Designing a minibinder against a DUF2384 domain-containing protein

The starting design is a 72-residue minibinder that lays two helices against a DUF2384 domain-containing protein from Pseudomonadota.

Target: MHTEINDENNIKLTQAVMHTLDEWKLDGEQILSIMSLPENVKVRHLSKFRRTDAFPDTPEVTERFRHVIGIIDALATSYPTNPRMSIFWMARKSKKFKNRTPIQVIVEDKLEGLVTIRKHLDCSYDWFGDSN

Starting design: QKLEERLRIYEKRKERREKLIEYLEQRKEKEKKEKEKNPNFKKGGLGFAAFFLETYKPIFEYLFKQEEEFLQ

A model of the two together, with the target as the first chain:
């Protein structure tokens, strides 16, 4: 039971992350780069992560995957009755990001961008990091 | 203490996640009824609530499991 649920959850979790990245209007090369997917994963392989496969569990993918999940959760809990605002916020330029959208921060800064955006959205993030 | 504050925040976030899922389920049911009334229904409306449910349910299940393990 636990093993079956975990496998299905991993696939569905991967699908949820892929759906979000698609809603941020990221292209395939951007997805490969932001998630640090292994070199043997090409743009044409991304469709299987939308339907049948879980992401590889490499340390690099797992770290970025966790940050994307944290961003989704923070956005969802910030806009519990208006989920469309989560997408709008990600697409709106802000002076706090040097006049970039949060999506642009992630595209340009990769892992550091994910951390920057997650820190802005998730007040609890610092208890899991090295913050004092 | 830092642990007690983290537990309070986790419980509040859990409550907000559950409320959001409930809201989206109600919204999805409403959109389903609207689709049955309108033969020219466009997919955009149904995709909205269903899209967020398909995204949020697995993520919240993952987070609940991680948070339970953290608390043990």
């Amino acid at each position: 039971m636990h093993t079956e649920i975990n496998d299905e959850n991993n696939i569905k979790l991967t699908q949820a992350v892929m759906h979000t990245l698609d809603e941020w209007k990221l292209d395939g090369e951007q997805i490969l780069s932001i998630m640090s997917l292994p070199e043997n994963v090409k743009v044409r392989h991304l469709s299987k992560f939308r339907r049948t496969d879980a992401f590889p569990d490499t340390p690099e993918v797992t770290e970025r995957f966790r940050h994307v999940i944290g961003i989704i959760d923070a956005l969802a809990t910030s806009y519990p009755t208006n989920p469309r605002m989560s997408i709008f916020w990600m697409a709106r330029k802000s002076k706090k990001f040097k006049n970039r959208t949060p999506i642009q921060v992630i595209v340009e800064d990769k892992l550091e961008g994910l951390v920057t955006i997650r820190k802005h959205l998730d007040c609890s993030y610092d208890w899991f990091g090295d913050s004092n | 203490q830092k642990l007690e504050e983290r537990l309070r925040i986790y419980e509040k976030r859990k409550e907000r996640r559950e409320k959001l899922i409930e809201y989206l389920e109600q919204r999805k049911e409403k959109e389903k009824k609207e689709k049955e009334k309108n033969p020219n229904f466009k997919k955009g409306g149904l995709g909205f609530a269903a899209f967020f449910l398909e995204t949020y349910k697995p993520i919240f299940e993952y987070l609940f499991k991680q948070e339970e393990e953290f608390l043990q």

The binder's first helix rests on the target's Trp127 and Pro80 and uses arginines to form salt bridges with Asp73 and Asp122. Its second helix offers mostly hydrophobic side chains to the target's Leu13, Ile69, Ile72 and Ala76. All structures and binding effects here are computed, not measured in a laboratory. In each trial, the mutated residues are the binder's and the residues they touch are the target's.

1. What do L20V and F70A do, given that Leu20 rests on Ala76 and Pro80, and Phe70 on Phe128? The design is expected to be a much stronger binder than the start and becomes the running best. Val20 keeps Pro80, Ala70 has no lasting contact, and the binder's Glu5 gains Trp127. Less bulk may let the helices settle, though either mutation could be responsible.

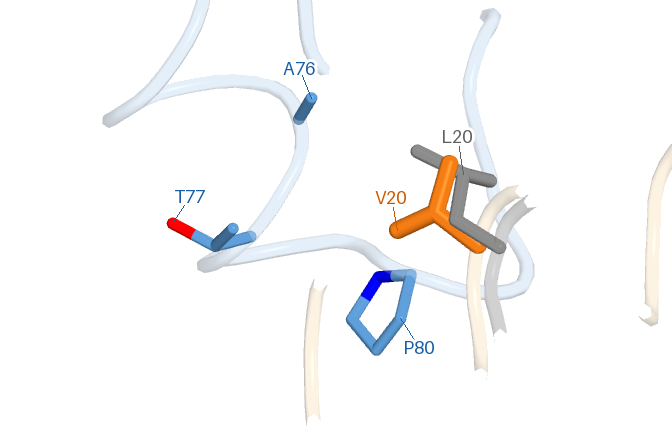
L20V beside the target's Ala76, Thr77 and Pro80, with the old side chain gray, the new one orange and target residues blue. The close-ups each come from a single predicted structure, whose polar contacts are dashed; the description keeps to bonds found in a majority of the models.

2. What follows from R17E and K19R, where Arg17 forms a salt bridge with Asp73 and Lys19 touches Pro80? The pair scores far below the running best and is dropped. No reliable binding arrangement emerges, plausibly because glutamate turns attraction to Asp73 into repulsion.

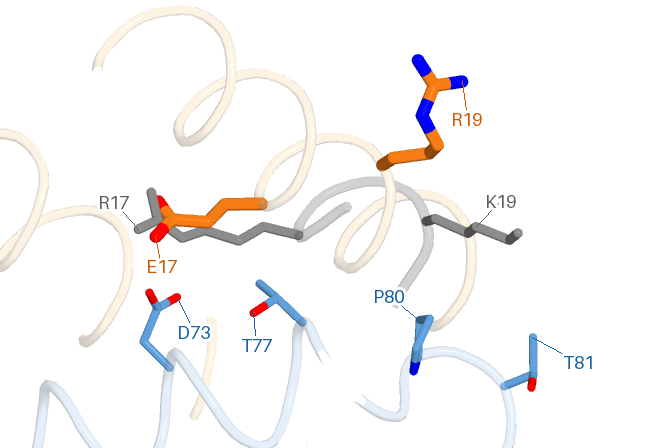
R17E and K19R near the target's Asp73, Thr77, Pro80 and Thr81.

3. Pro58 touches Lys12, and Lys65 grazes Asn9; how do P58L and K65R fare? A stronger binder is expected, and both mutations carry forward. The binder shifts, with Leu58 covering Asn9, Lys12 and Leu13, and Arg65 finding no regular partner. Leucine may fill this patch better and suit a helix better than proline.

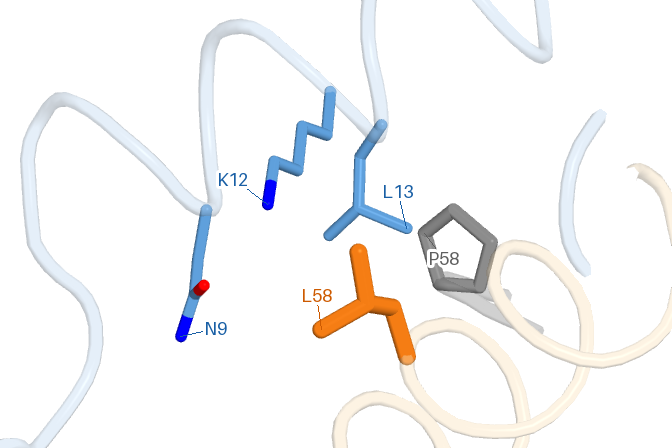
P58L with the target's Asn9, Lys12 and Leu13.

4. What about Q1P and R6M, when Gln1 has no lasting contact and Arg6 lies against Trp127, hydrogen bonding to its backbone? This design is expected to be a much weaker binder and is discarded. Pro1 stays free, while Met6 touches Trp127 and Phe128 without the hydrogen bond. The contacts do not readily explain so large a fall.

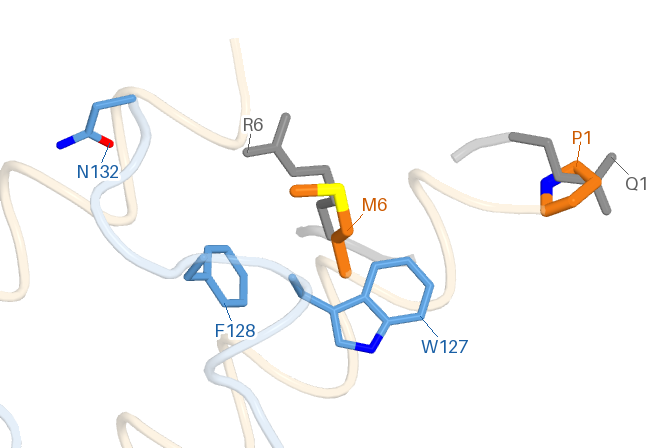
R6M and Q1P, shown with the target's Trp127, Phe128 and Asn132.

5. How does R6M, again replacing the arginine on Trp127, fare with Y10I, which replaces a tyrosine on Phe128? The combination scores above the running best and takes its place. Met6 and Ile10 both meet Phe128, and the binder's Ile9 gains Ser124. Aliphatic side chains may fit well together around that ring; the benefit of R6M, if any, seems to depend on its partner.

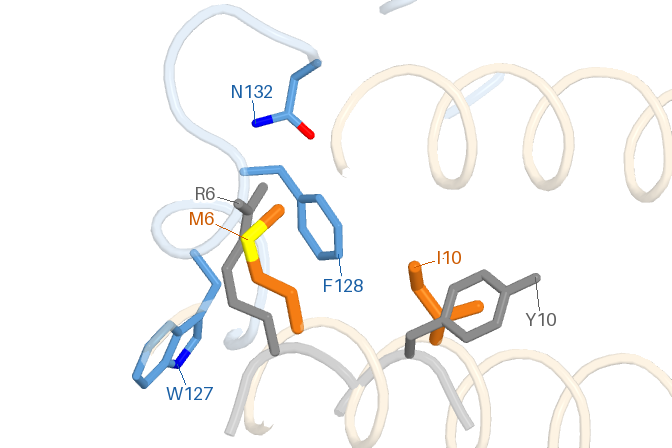
R6M and Y10I with the target's Trp127, Phe128 and Asn132.

6. Lys19 now has no regular partner, and Gln66 skims the target's Arg66 and Ser131; what do K19Y and Q66L bring? The design scores about level with the running best, which stays. Tyr19 reaches Pro80 and Leu66 leans on Arg66, but these contacts may be too peripheral to matter.

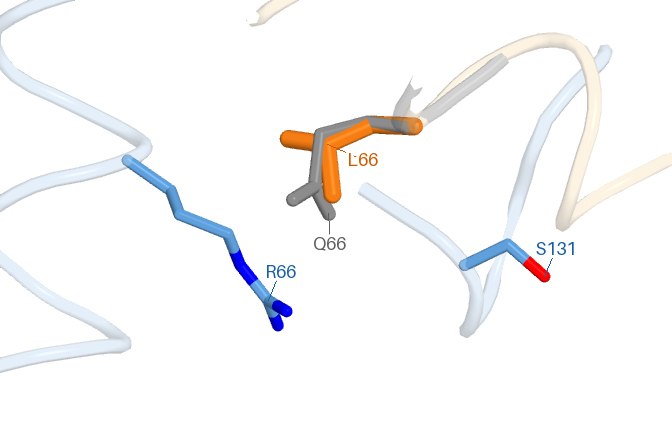
Q66L near the target's Arg66 and Ser131.

7. What if Q66L, replacing the same glutamine near Arg66 and Ser131, accompanies Q1P at the free tip? Predicted binding is about unchanged, and neither is kept. Leu66 again meets Arg66, and Pro1 remains unengaged. Proline at the tip therefore seems tolerable, leaving trial 4 unexplained.

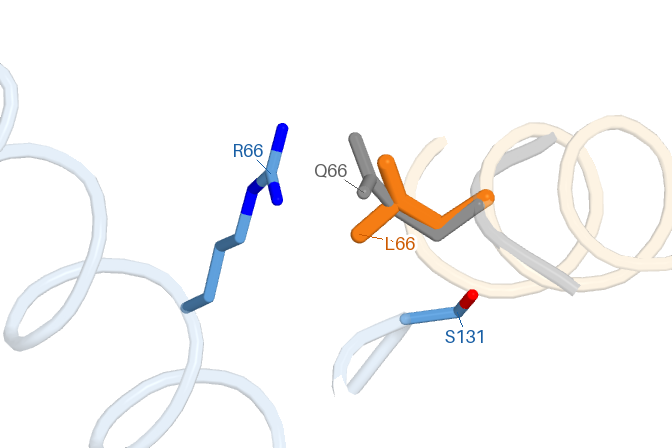
Q66L with the target's Arg66 and Ser131.

8. What happens with R17N and L63H, where Arg17 pairs with Asp73 and Leu63 covers Ile69, Gly70 and Asp73? The result falls far below the running best in the predictions and is dropped. Both new residues hydrogen bond to Asp73, and His63 also to Arg118. These bonds probably cannot repay a lost salt bridge and lost hydrophobic cover.

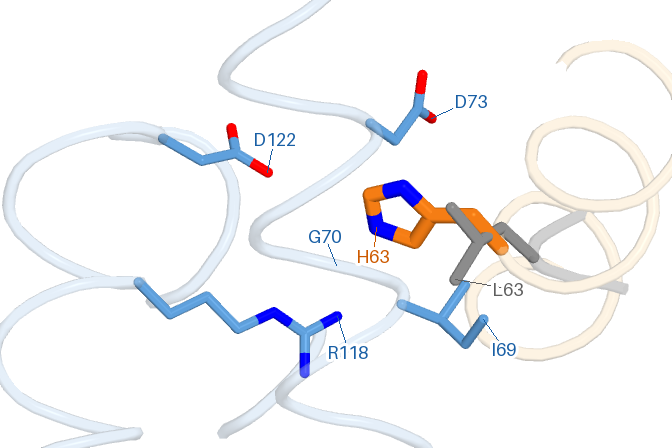
L63H among the target's Ile69, Gly70, Asp73, Arg118 and Asp122.

9. Ile9 touches Ser124, Trp127 and Phe128, while Arg13 forms a salt bridge with Asp122, hydrogen bonds to Ser124 and lies against Phe128. How do I9A and R13K compare? A much weaker binder is expected, so the running best stands. Ala9 only brushes Ser124 and Trp127; Lys13 keeps both polar links but loses Phe128. Uncovering the aromatic patch is the likely cost.

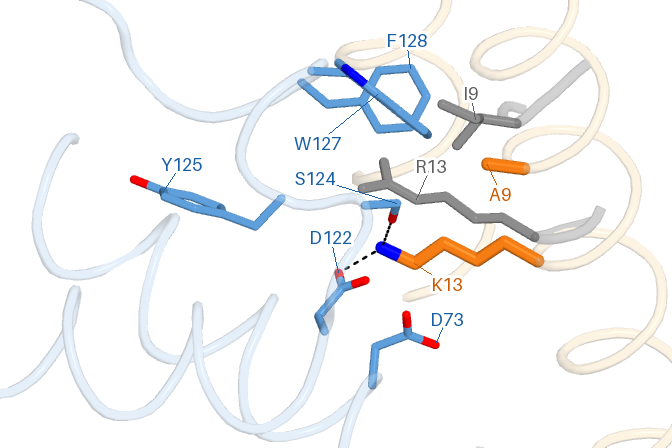
R13K and I9A near the target's Asp122, Ser124, Trp127 and Phe128.

10. What does R13K, at that Asp122, Ser124 and Phe128 site, do alongside Y56F, where Tyr56 touches Ala76 and hydrogen bonds to Asp73? The design scores below the running best and is not kept. Lys13 again loses Phe128, and Phe56 touches Ile72 and Ala76 but has no hydroxyl for Asp73. Either loss could matter.

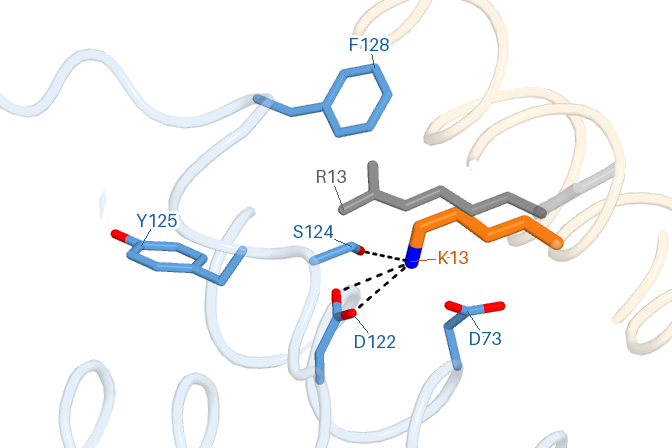
R13K with the target's Asp73, Asp122, Ser124 and Phe128.

11. And what if the same Arg13 mutation, R13K, comes with Y62F, whose tyrosine spans Leu13, Phe65, Arg66 and Ile69? This too is expected to be a weaker binder and is set aside. Phe62 retains those partners, so suspicion falls on Lys13, which lacks arginine's flat guanidinium group and again misses Phe128.

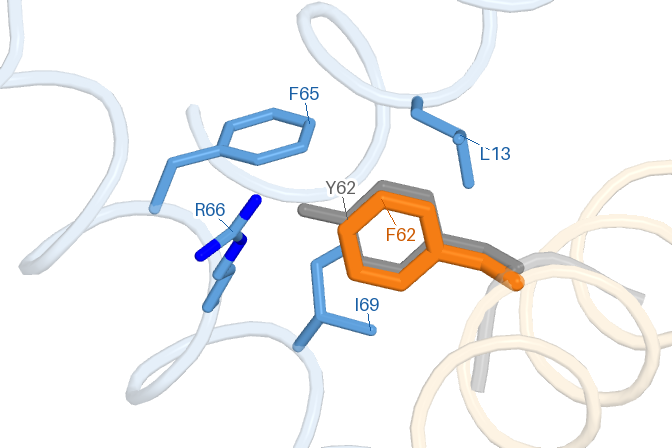
Y62F against the target's Leu13, Phe65, Arg66 and Ile69.

12. Ile10 rests on Phe128, and Arg16 on Thr77, with a hydrogen bond to its backbone; what comes of I10T and R16K? The pair scores below the running best and is dropped. Thr10 hardly reaches Phe128, and Lys16 touches Thr77 without the bond. Both shorter reach and lost greasy surface may contribute.

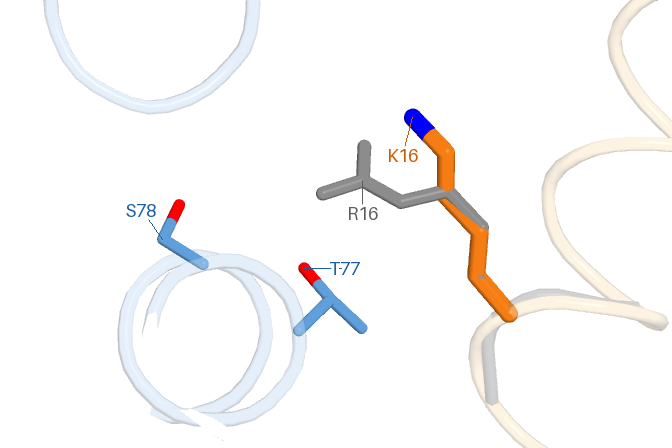
R16K beside the target's Thr77 and Ser78.

13. What is the effect of Y56H and L63P, when Tyr56 engages Asp73 and Ala76, and Leu63 covers Ile69, Gly70 and Asp73? Expected to be a far weaker binder, the design is discarded. The binder moves, His56 only skims Ile72 and Ala76, and Pro63 keeps just Asp73. Proline may distort the helix, compounding the lost tyrosine hydrogen bond.

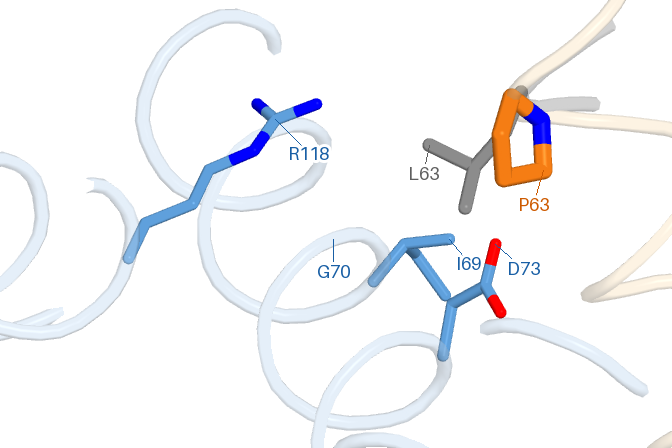
L63P near the target's Ile69, Gly70, Asp73 and Arg118.

14. How do R13E and R27Q fare, with Arg13 holding Asp122, Ser124 and Phe128, and Arg27 touching Pro83? They score below the running best, which remains. Gln27 lets go of Pro83, and Glu13 sits close to Asp73 and Asp122, where like charges probably repel.

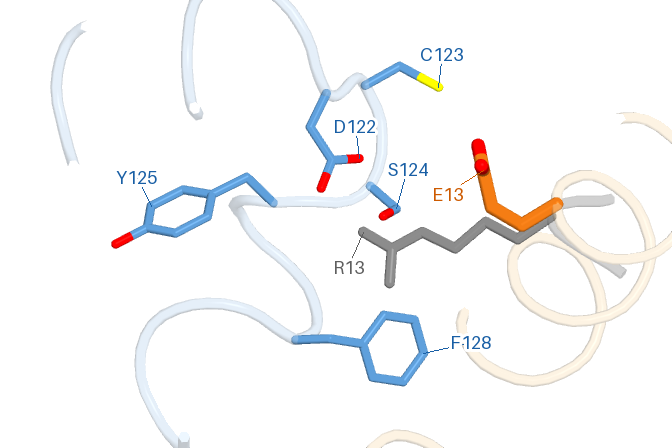
R13E with the target's Asp122, Ser124 and Phe128.

15. What about R13H, at the same Asp122, Ser124 and Phe128 site, with I59L, where Ile59 nestles against Ile69 and Ile72? A much weaker binder is expected, and neither mutation is kept. His13 retains only the Ser124 hydrogen bond, while Leu59 keeps both partners. The missing salt bridge may hurt, but the milder fall in trial 14 hints that side-chain shape at 59 matters too.

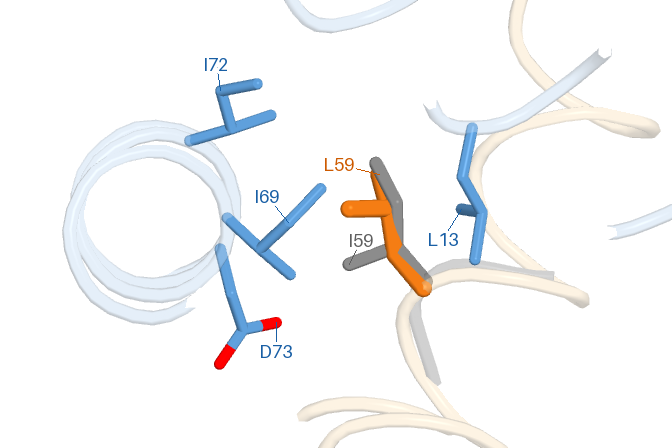
I59L among the target's Leu13, Ile69, Ile72 and Asp73.

16. What happens when R13E replaces the arginine paired with Asp122 and I59W replaces the isoleucine on Ile69 and Ile72? The design scores far below the running best and is dropped. The prediction cannot place the binder with confidence. Tryptophan may be too bulky here, adding to the charge repulsion.

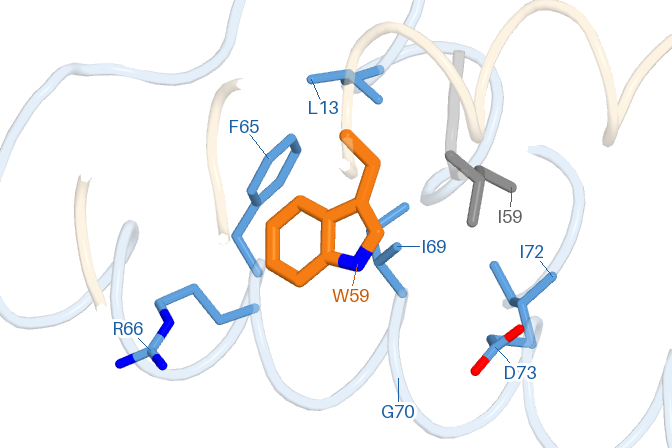
I59W with the target's Leu13, Ile69, Ile72 and Asp73.

The best design overall comes from trial 5 and carries R6M, Y10I, L20V, P58L, K65R and F70A. It is expected to be a much stronger binder than the start, and its interface is predicted with confidence.

Final design: QKLEEMLRIIEKRKERREKVIEYLEQRKEKEKKEKEKNPNFKKGGLGFAAFFLETYKLIFEYLFRQEEEALQ

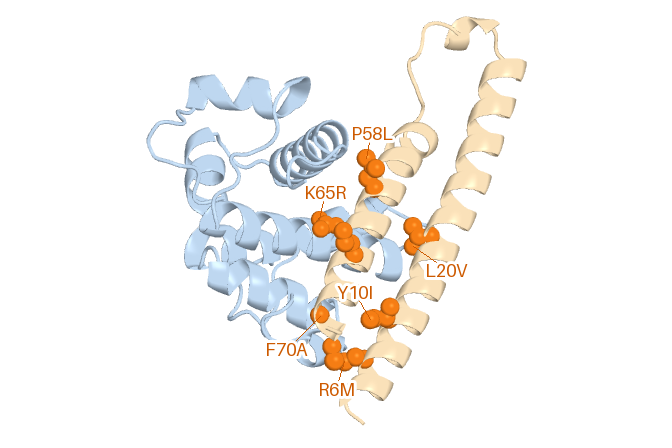
The final complex, with the target pale blue, the binder pale orange and side chains that differ from the start as orange spheres.

The predictions favor hydrophobic cover for the target's Trp127 and Phe128, supplied by the binder's Met6, Ile9 and Ile10. They also favor arginines on the binder's first helix: Arg13 for the target's Asp122, Ser124 and Phe128, Arg17 for Asp73, and Arg16 for the Thr77 backbone. On the second helix, Leu58, Ile59, Tyr62 and Leu63 cover the target's surface around Leu13, Ile69 and Ile72, while Tyr56 offers Asp73 a hydroxyl. Small residues suit binder positions 20 and 70.

Because mutations came in pairs, these preferences are inferences. The predictions argue against acidic residues facing the target's aspartates, and against replacing the binder's arginines at 13, 16 and 17, even with lysine at 13 or 16. They also disfavor smaller side chains at binder positions 9 and 10, leucine or tryptophan at 59, and histidine or proline at 63.